The target is a peptidase S24/S26A/S26B/S26C domain-containing protein from Sutterella.

Target sequence: MTPSPAPDELKPQSSVRRRMGLVCRNTHRYQLVRLSLFAGCGFPSPAADCRDERVTLDQILVRRPLSSFLIEVDGDAMADAGILAGDILVIDRSAEQRSGSIVLASYLGEFVVRRLRFDAKGKPELHAENSQYRTAVIRPREGDQFDIEGVAVGLTRELT

Starting nanobody, numbered sequentially along the chain: QVQLVESGGGLVQAGGSLRLSCAASGSTISTNSIGWYRQAPGKQRELVAAIMRAGWITYADSVKGRFTISRDNAKNTVYLQMNSLKPGDTAVYYCNLRISEYLRLTDYWGQGTQVTVSS

The two are predicted to dock like this:
Amino acid sequence: MTPSPAPDELKPQSSVRRRMGLVCRNTHRYQLVRLSLFAGCGFPSPAADCRDERVTLDQILVRRPLSSFLIEVDGDAMADAGILAGDILVIDRSAEQRSGSIVLASYLGEFVVRRLRFDAKGKPELHAENSQYRTAVIRPREGDQFDIEGVAVGLTRELT
Amino acid sequence: QVQLVESGGGLVQAGGSLRLSCAASGSTISTNSIGWYRQAPGKQRELVAAIMRAGWITYADSVKGRFTISRDNAKNTVYLQMNSLKPGDTAVYYCNLRISEYLRLTDYWGQGTQVTVSS
């Protein structure tokens, strides 16, 4: 017996516009200066106190490149968490999945980006963070197609 | 190459028990979703039990309380302990390993093992 057609609440819109691919190792050619200003509350610190480093964006955002990949976000389910359509998320498959983590999950054949919570019985819940969203919480039932694909650990957004 | 080798099926009288095993090679079960499906003649294949990659365990309602899924990550093997078997549990039982590679979901299946429960 096939499942009944799901209402919009049971089969959410995908949060993934496209897979961006693996985190590439070749970004080492384009390094940026990271300026650290911890002690600069009143004065610019001397170079010894604000140690300039040359880094790539992947060195800042990607702790485990071999377990990480990029997605482009579609939709606005996490807008109140600052994740907008078109953003590029770093998804780490090996990162610990804690209550409060933003995760990429597969649910009923769709990929969604949500805040992970657990109920009193330890069952996972996927929370949208958008005050205008009708489907605020996905609570996978027994037998539903559901898994956590990884934890969102970084985000980039082009501002132009 | 991913391979799944099932064992433990057979004929058993109602009320009896069987333990199915599925040894995986070519991929690690601890980082993927692994579980058991079954298909009776003329019916669609249905989920019986699975351990999701995040560690969450799910059971079909028809087997909850009677079947227990477990795994041994060191042996790369998943088990299904089936107790209090009923004639309605008669089916071919398939091991499934679902691998997600950057949102490309690929399912691997064993050849299946017949479980027959006689009254």
């Amino acid at each position: 017996m096939t499942p009944s057609p799901a209402p919009d609440e049971l089969k959410p819109q995908s949060s993934v516009r496209r897979r961006m691919g693996l985190v590439c190792r070749n970004t080492h050619r384009y390094q940026l200066v990271r300026l650290s200003l911890f002690a600069g509350c009143g004065f610019p610190s001397p170079a010894a106190d604000c140690r300039d480093e040359r880094v790539t964006l992947d060195q800042i955002l990607v702790r485990r490149p071999l377990s990480s990949f990029l997605i482009e976000v579609d939709g606005d389910a996490m807008a109140d968490a600052g994740i907008l359509a078109g953003d590029i998320l770093v998804i780490d498959r090996s990162a610990e999945q804690r209550s409060g983590s933003i995760v990429l999950a597969s649910y009923l054949g769709e990929f969604v980006v949500r805040r992970l919570r657990f109920d009193a019985k330890g069952k996972p819940e996927l929370h949208a963070e958008n005050s205008q969203y009708r489907t605020a919480v996905i609570r996978p039932r027994e037998g539903d197609q559901f898994d956590i694909e990884g934890v969102a650990v970084g985000l980039t957004r082009e501002l132009t | 190459q991913v391979q799944l080798v099932e064992s433990g099926g057979g004929l058993v009288q109602a009320g009896g028990s069987l333990r199915l095993s599925c040894a995986a090679s070519g991929s690690t079960i601890s980082t993927n979703s692994i579980g058991w499906y079954r298909q009776a003649p003329g019916k669609q294949r249905e989920l019986v039990a699975a351990i999701m990659r995040a560690g969450w365990i799910t059971y079909a309602d028809s087997v909850k309380g009677r079947f227990t899924i477990s795994r041994d990550n060191a042996k790369n093997t998943v088990y299904l302990q089936m107790n209090s078997l009923k004639p309605g549990d008669t089916a071919v039982y398939y091991c499934n390993l679902r691998i997600s590679e950057y949102l490309r979901l690929t399912d691997y299946w064993g050849q299946g093992t017949q479980v027959t429960v006689s009254s």

All structures here are computed, as is every judgment that a mutation strengthens binding, weakens it or leaves it alone; none is measured.

L103I, in CDR3, gives a lower predicted affinity than the starting design, which remains the running best. Isoleucine is the same size as leucine but branches closer to the backbone. Neither design can be placed reliably on the target, so there are no contacts to explain the difference.

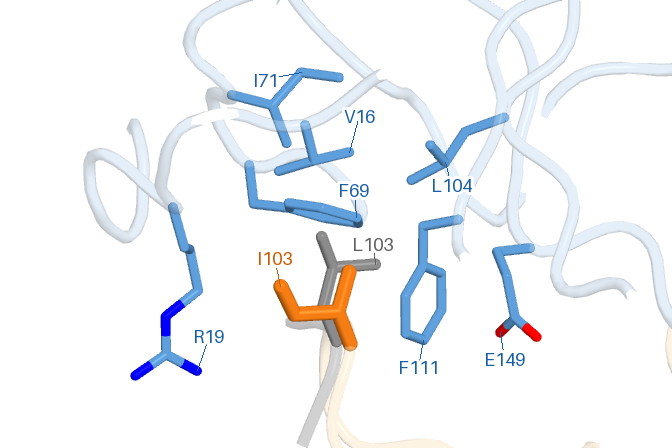
L103I is shown with target residues including Val16, Phe69, Leu104 and Phe111, with the old side chain in gray, the new one in orange and the target's residues in blue. Throughout, dashed lines are the polar contacts of just the one model drawn; the text follows the consensus of the predictions, so the two can differ.

With A54V, in CDR2, predicted affinity is higher, and this variant becomes the running best. The alanine design has no dependable binding mode, whereas this one settles into a defined position, with binder Val54 against target Gln97 and Ile148. Valine's two extra methyl groups probably supply a nonpolar contact that helps seat the loop.

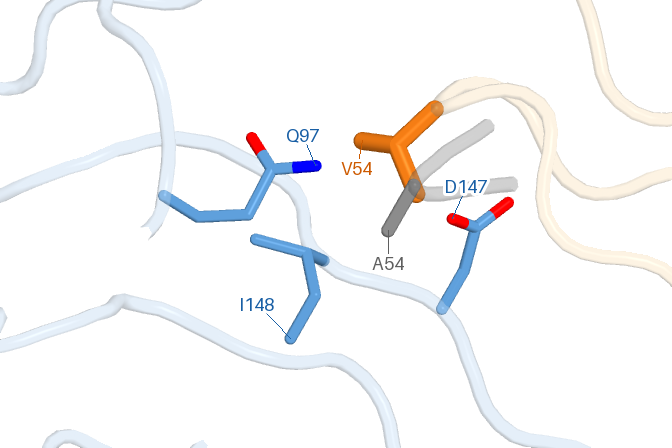
A54V is shown with target Gln97, Asp147 and Ile148.

M52I, also in CDR2, lowers predicted affinity and is not kept. Binder Met52 lies against target Phe146 and Asp147 in the running best, but with isoleucine the nanobody's placement becomes uncertain. Both residues are hydrophobic, which suggests that the reach and flexibility of the unbranched methionine matter here.

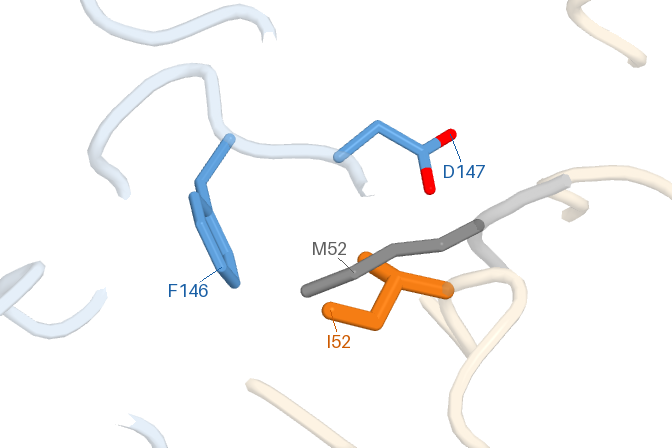
M52I is shown beside target Phe146 and Asp147.

Predicted affinity is much lower for R53P+S100T, which changes CDR2 and CDR3 together, and the pair is dropped. In the running best, binder Arg53 hydrogen-bonds to the backbone of target Arg93, Ile148 and Glu149, and rests against Arg93 despite their shared positive charge. Its own backbone bonds to target Asp147, while binder Ser100 bonds to target Glu149. The variant has no clear binding mode. Proline lacks both a backbone NH and side-chain donors, making it a plausible cause, but its effect cannot be separated from the threonine's.

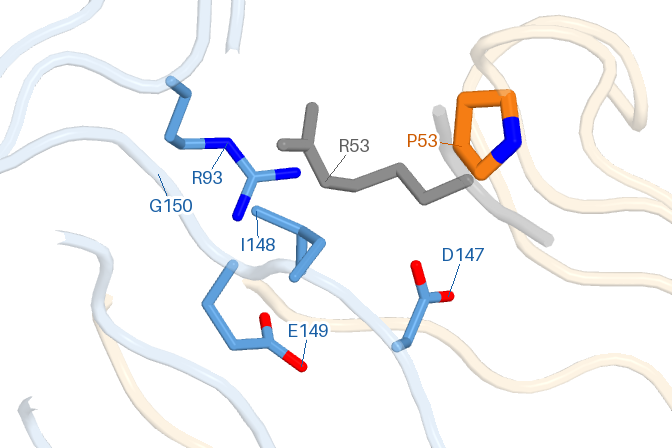
R53P is overlaid on the earlier design's pose, with target Arg93, Asp147, Ile148 and Glu149.

R53H, on its own, leaves predicted affinity much lower than that of the running best. The well-defined complex, with binder Arg53 bonded to three target backbone positions, gives way to an uncertain one. At this stage the design may depend on arginine's long reach and multiple donors to hold its position, and Arg53 stays.

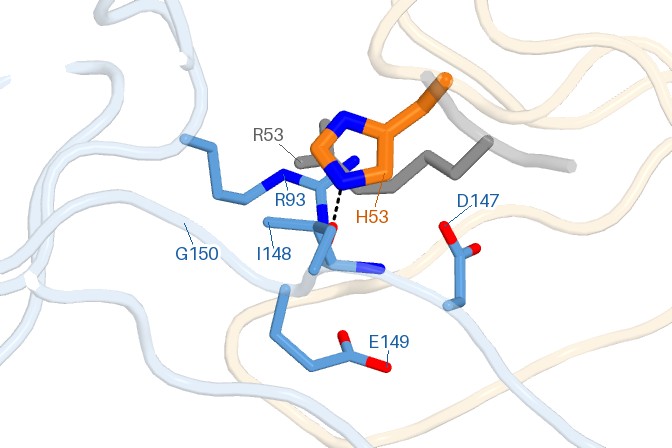
R53H is shown with target Arg93 and the stretch from Asp147 to Gly150.

The CDR3 pair R98N+S100W sends predicted affinity sharply lower and is discarded. Beforehand, binder Arg98 only grazes target Gln145, and binder Ser100 hydrogen-bonds to target Glu149. Afterwards, no reliable complex emerges. Tryptophan may be too bulky for the serine's place, although the loss of a positive charge near an acidic part of the target could also contribute.

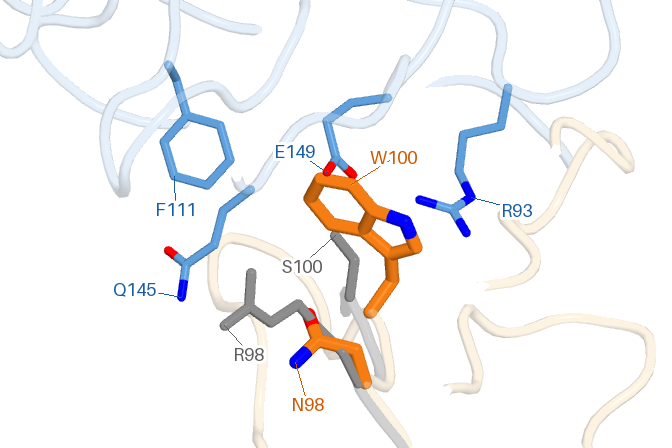
R98N+S100W is overlaid on the earlier design's pose, with target Arg93, Phe111, Gln145 and Glu149.

For Y59F+S100A, predicted affinity is lower, so the running best stands. Binder position 59, in CDR2, keeps its hydrogen bond to target Glu142, which runs through the binder's backbone and needs no tyrosine hydroxyl. Binder Ala100 loses the serine's bond to target Glu149 and only brushes that residue, Arg93 and Phe111. Elsewhere, binder Trp56 loses contact with target Gln97, and binder Leu103 with target Leu104 and Glu149. The missing serine hydroxyl is the likelier cause, though neither mutation is tested alone.

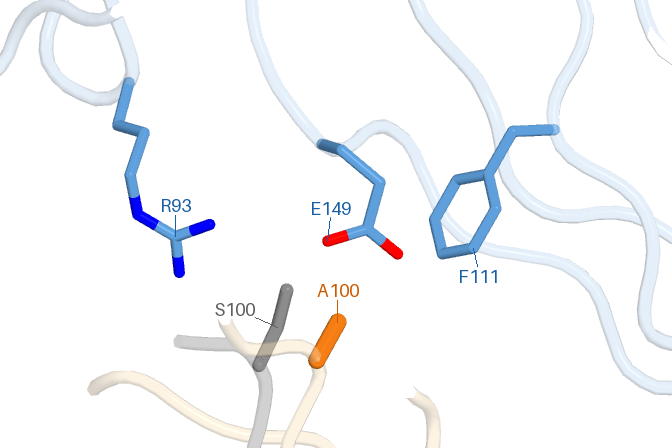
S100A is shown with target Arg93, Phe111 and Glu149.

L105I, in CDR3, brings a higher predicted affinity and joins A54V in the running best. Both the old leucine and the new isoleucine sit against target Phe111, so the contacts do not explain the gain. The differently branched side chain may simply fit the aromatic ring better.

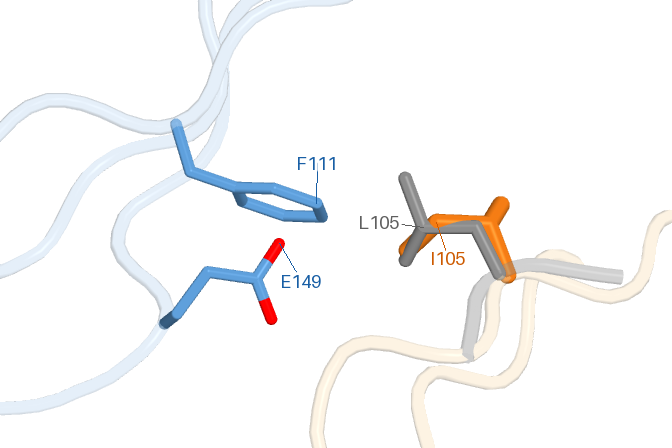
L105I is shown next to target Phe111 and Glu149.

R53H+L103P has a far lower predicted affinity, and neither mutation is carried forward. In the running best, binder Leu103 nestles among target Val16, Arg19, Phe69, Leu104, Phe111 and Glu149, a largely hydrophobic patch, while binder Arg53 makes its bonds to the target backbone. The variant's position on the target is unresolved. Proline would be expected to cover less of that patch and to constrain CDR3, but R53H alone has already caused a large drop in a similar background, so proline's share is unknown.

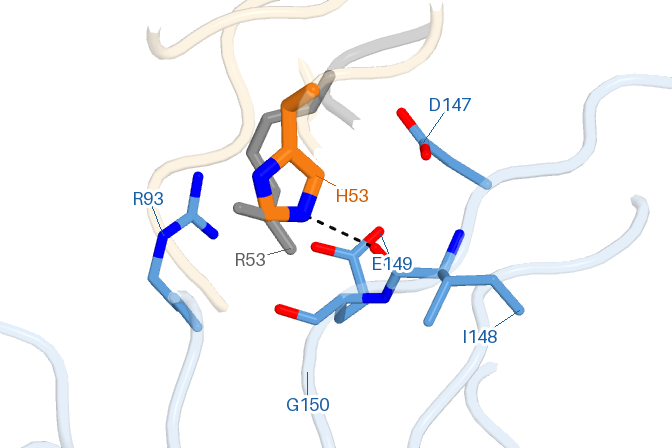
R53H is drawn among target Arg93, Asp147, Ile148, Glu149 and Gly150.

Predicted affinity is higher with T31D+T58K, and both mutations enter the running best. In CDR1, binder Thr31 has no consistent target contact, whereas Asp31 hydrogen-bonds through its backbone to target Arg93. In CDR2, binder Thr58 bonds to target Glu142 and the backbone of Gly143. Lys58 instead lies along Glu142 and bonds to the backbone of target Glu142 and Asp144. Each new charge complements its surroundings, so either or both may help.

The surrounding interface shifts as well. Binder Ser33 gains a hydrogen bond to target Asp147, binder Arg53 comes against the same residue, and binder Val54 meets target Phe118. In exchange, binder Leu47 parts from target Gly143, binder Met52 from target Phe146, and Arg53 from the backbone of target Glu149.

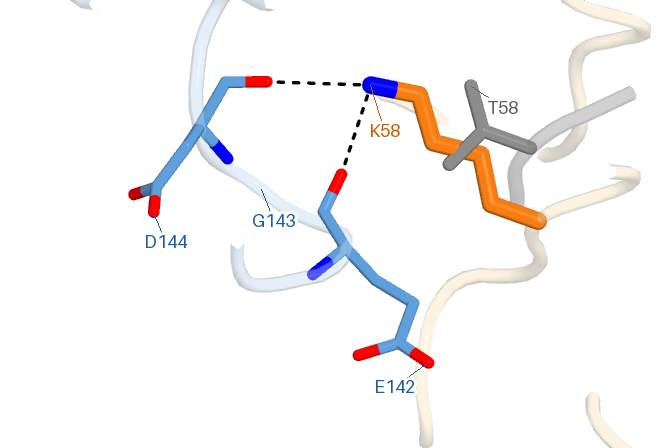
T58K is shown with target Glu142, Gly143 and Asp144.

I105Y makes predicted affinity much lower, and isoleucine is retained. Binder Ile105 leans on target Phe111, but the tyrosine variant finds no convincing placement. Pairing two aromatic rings can look attractive, yet this site seems to suit a compact aliphatic side chain better than a long ring with a polar tip.

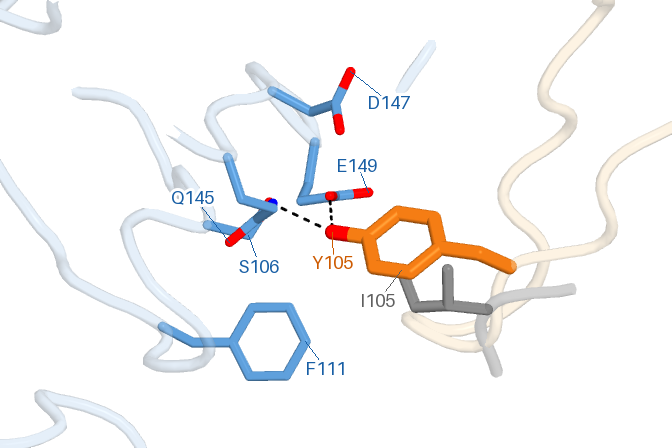
I105Y is shown with target Ser106, Phe111, Gln145, Asp147 and Glu149.

R53H, now made in the design carrying L105I and T31D+T58K, leaves predicted affinity about unchanged, and the running best keeps Arg53. Like arginine, binder His53 rests against target Arg93, hydrogen-bonds to it and bonds to the backbone of target Ile148. It also avoids bringing two positive charges together. Nearby, binder Met52 regains target Phe146, binder Val54 trades target Phe118 for Gln97, and binder Trp56 trades target Lys123 and Pro140 for Leu116. Since the same mutation is very costly in the earlier background, the intervening changes may have made the interface less dependent on arginine.

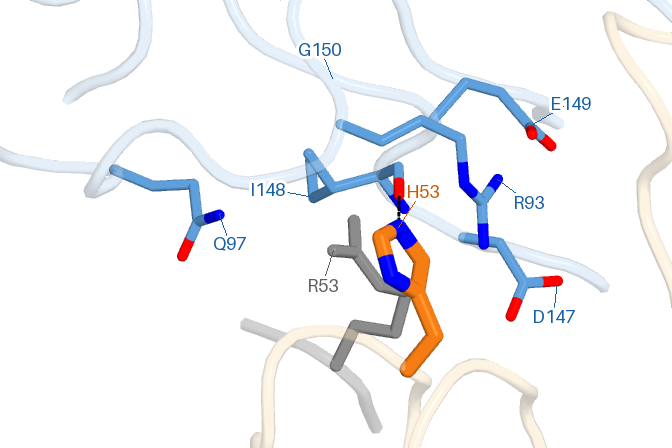
R53H is shown with target Arg93, Gln97 and Asp147 through Gly150.

With W56K, in CDR2, predicted affinity falls far below that of the running best, and the mutation is rejected. Binder Trp56 spreads across target Lys123, Pro124, Pro140, Arg141, Glu142 and Phe146, while the lysine variant has no well-defined binding mode. A thin, charged chain probably cannot replace the broad indole surface against the prolines and phenylalanine. It may also be repelled by target Lys123 and Arg141.

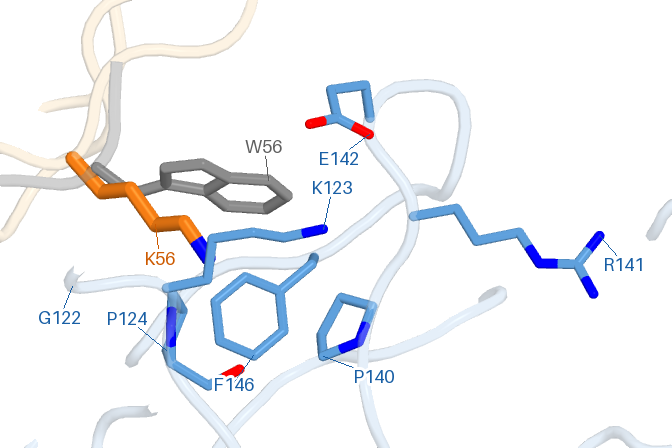
W56K is overlaid on the earlier design's pose, with target residues including Lys123, Pro124, Pro140 and Phe146.

K58R+E101D yields a higher predicted affinity and becomes the running best. Binder Arg58 keeps the lysine's contact with target Glu142 and its bond to the backbone of Asp144. It swaps the backbone bond at Glu142 for one at target Arg141, and also touches target Phe146. Binder position 101, in CDR3, has no lasting target contact as either glutamate or aspartate. Arginine's flat, donor-rich end group is the more obvious explanation, but an indirect effect of Asp101 on its loop cannot be excluded.

Elsewhere, contacts return between binder Met52 and target Phe146, binder Arg53 and the target Glu149 backbone, and binder Val54 and target Gln97. Binder Asp31 loses its bond to target Arg93, and binder Ser33 and Arg53 give up their respective hydrogen bond and packing with target Asp147.

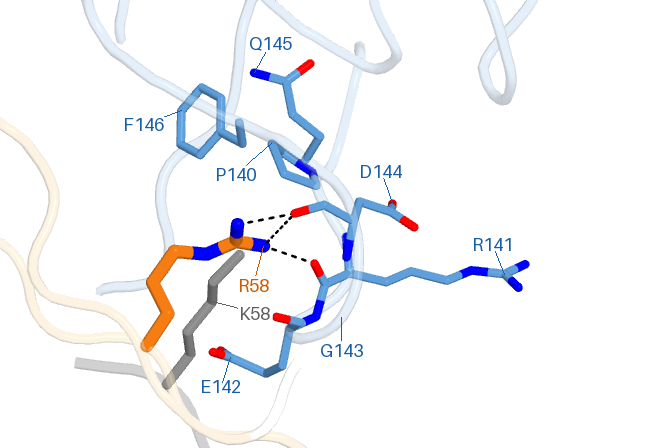
K58R is shown along the target segment from Pro140 to Phe146.

Y59N+I105N comes out lower in predicted affinity and is not adopted. Binder Tyr59 makes only glancing contact with target Glu142, whereas Asn59 forms a backbone hydrogen bond to it. Binder Asn105 bonds to target Glu149 but gives up the isoleucine's contact with target Phe111. Binder Ser33 regains its bond to target Asp147, and binder Ser100 bonds to target Arg93 through its side chain instead of its backbone. The added polar contacts may fail to repay the lost hydrophobic one, though replacing Tyr59 could carry its own cost.

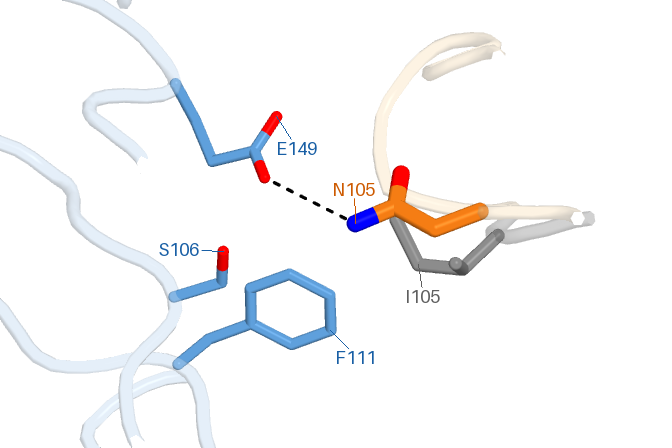
I105N is shown with target Ser106, Phe111 and Glu149.

The best design overall is T31D+A54V+T58R+E101D+L105I relative to the start. Its predicted affinity is much higher than the starting nanobody's, and its interface is modelled with confidence.

Final sequence: QVQLVESGGGLVQAGGSLRLSCAASGSTISDNSIGWYRQAPGKQRELVAAIMRVGWIRYADSVKGRFTISRDNAKNTVYLQMNSLKPGDTAVYYCNLRISDYLRITDYWGQGTQVTVSS

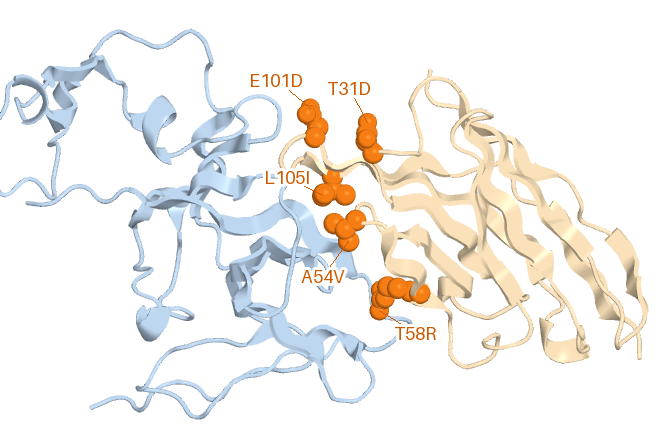
The whole final complex is shown with the target in pale blue, the binder in pale orange and the side chains that differ from the start as orange spheres.

The predictions favor a binder whose CDR2 combines nonpolar packing with hydrogen bonds to the target backbone between Arg141 and Glu149. The packing comes from a flexible Met52 on target Phe146 and Asp147, a small, branched Val54 on target Gln97 and Ile148, and a broad Trp56 against target residues including Leu116, Phe118, Pro124 and Phe146. Binder Arg53 and Arg58 supply the hydrogen bonds, with histidine matching arginine at 53 only in a later, improved background. From the framework, binder Leu47 touches target Gly143 and binder Lys64 forms a salt bridge with target Glu142.

In CDR3, the predictions favor aliphatic side chains on the patch around target Phe111, with leucine at binder position 103 and isoleucine at 105, and a small polar Ser100 bonded to target Glu149. In the final model, binder Tyr102 also covers target Leu22, Phe69 and Arg93, and binder Arg98 forms a salt bridge with target Asp147.

Single mutations argue against isoleucine at binder positions 52 and 103, lysine at 56 and tyrosine at 105. Proline at 53 or 103, asparagine at 105 and replacements for Ser100 also accompany lower predicted affinity and look best avoided, though that evidence comes only from paired mutations.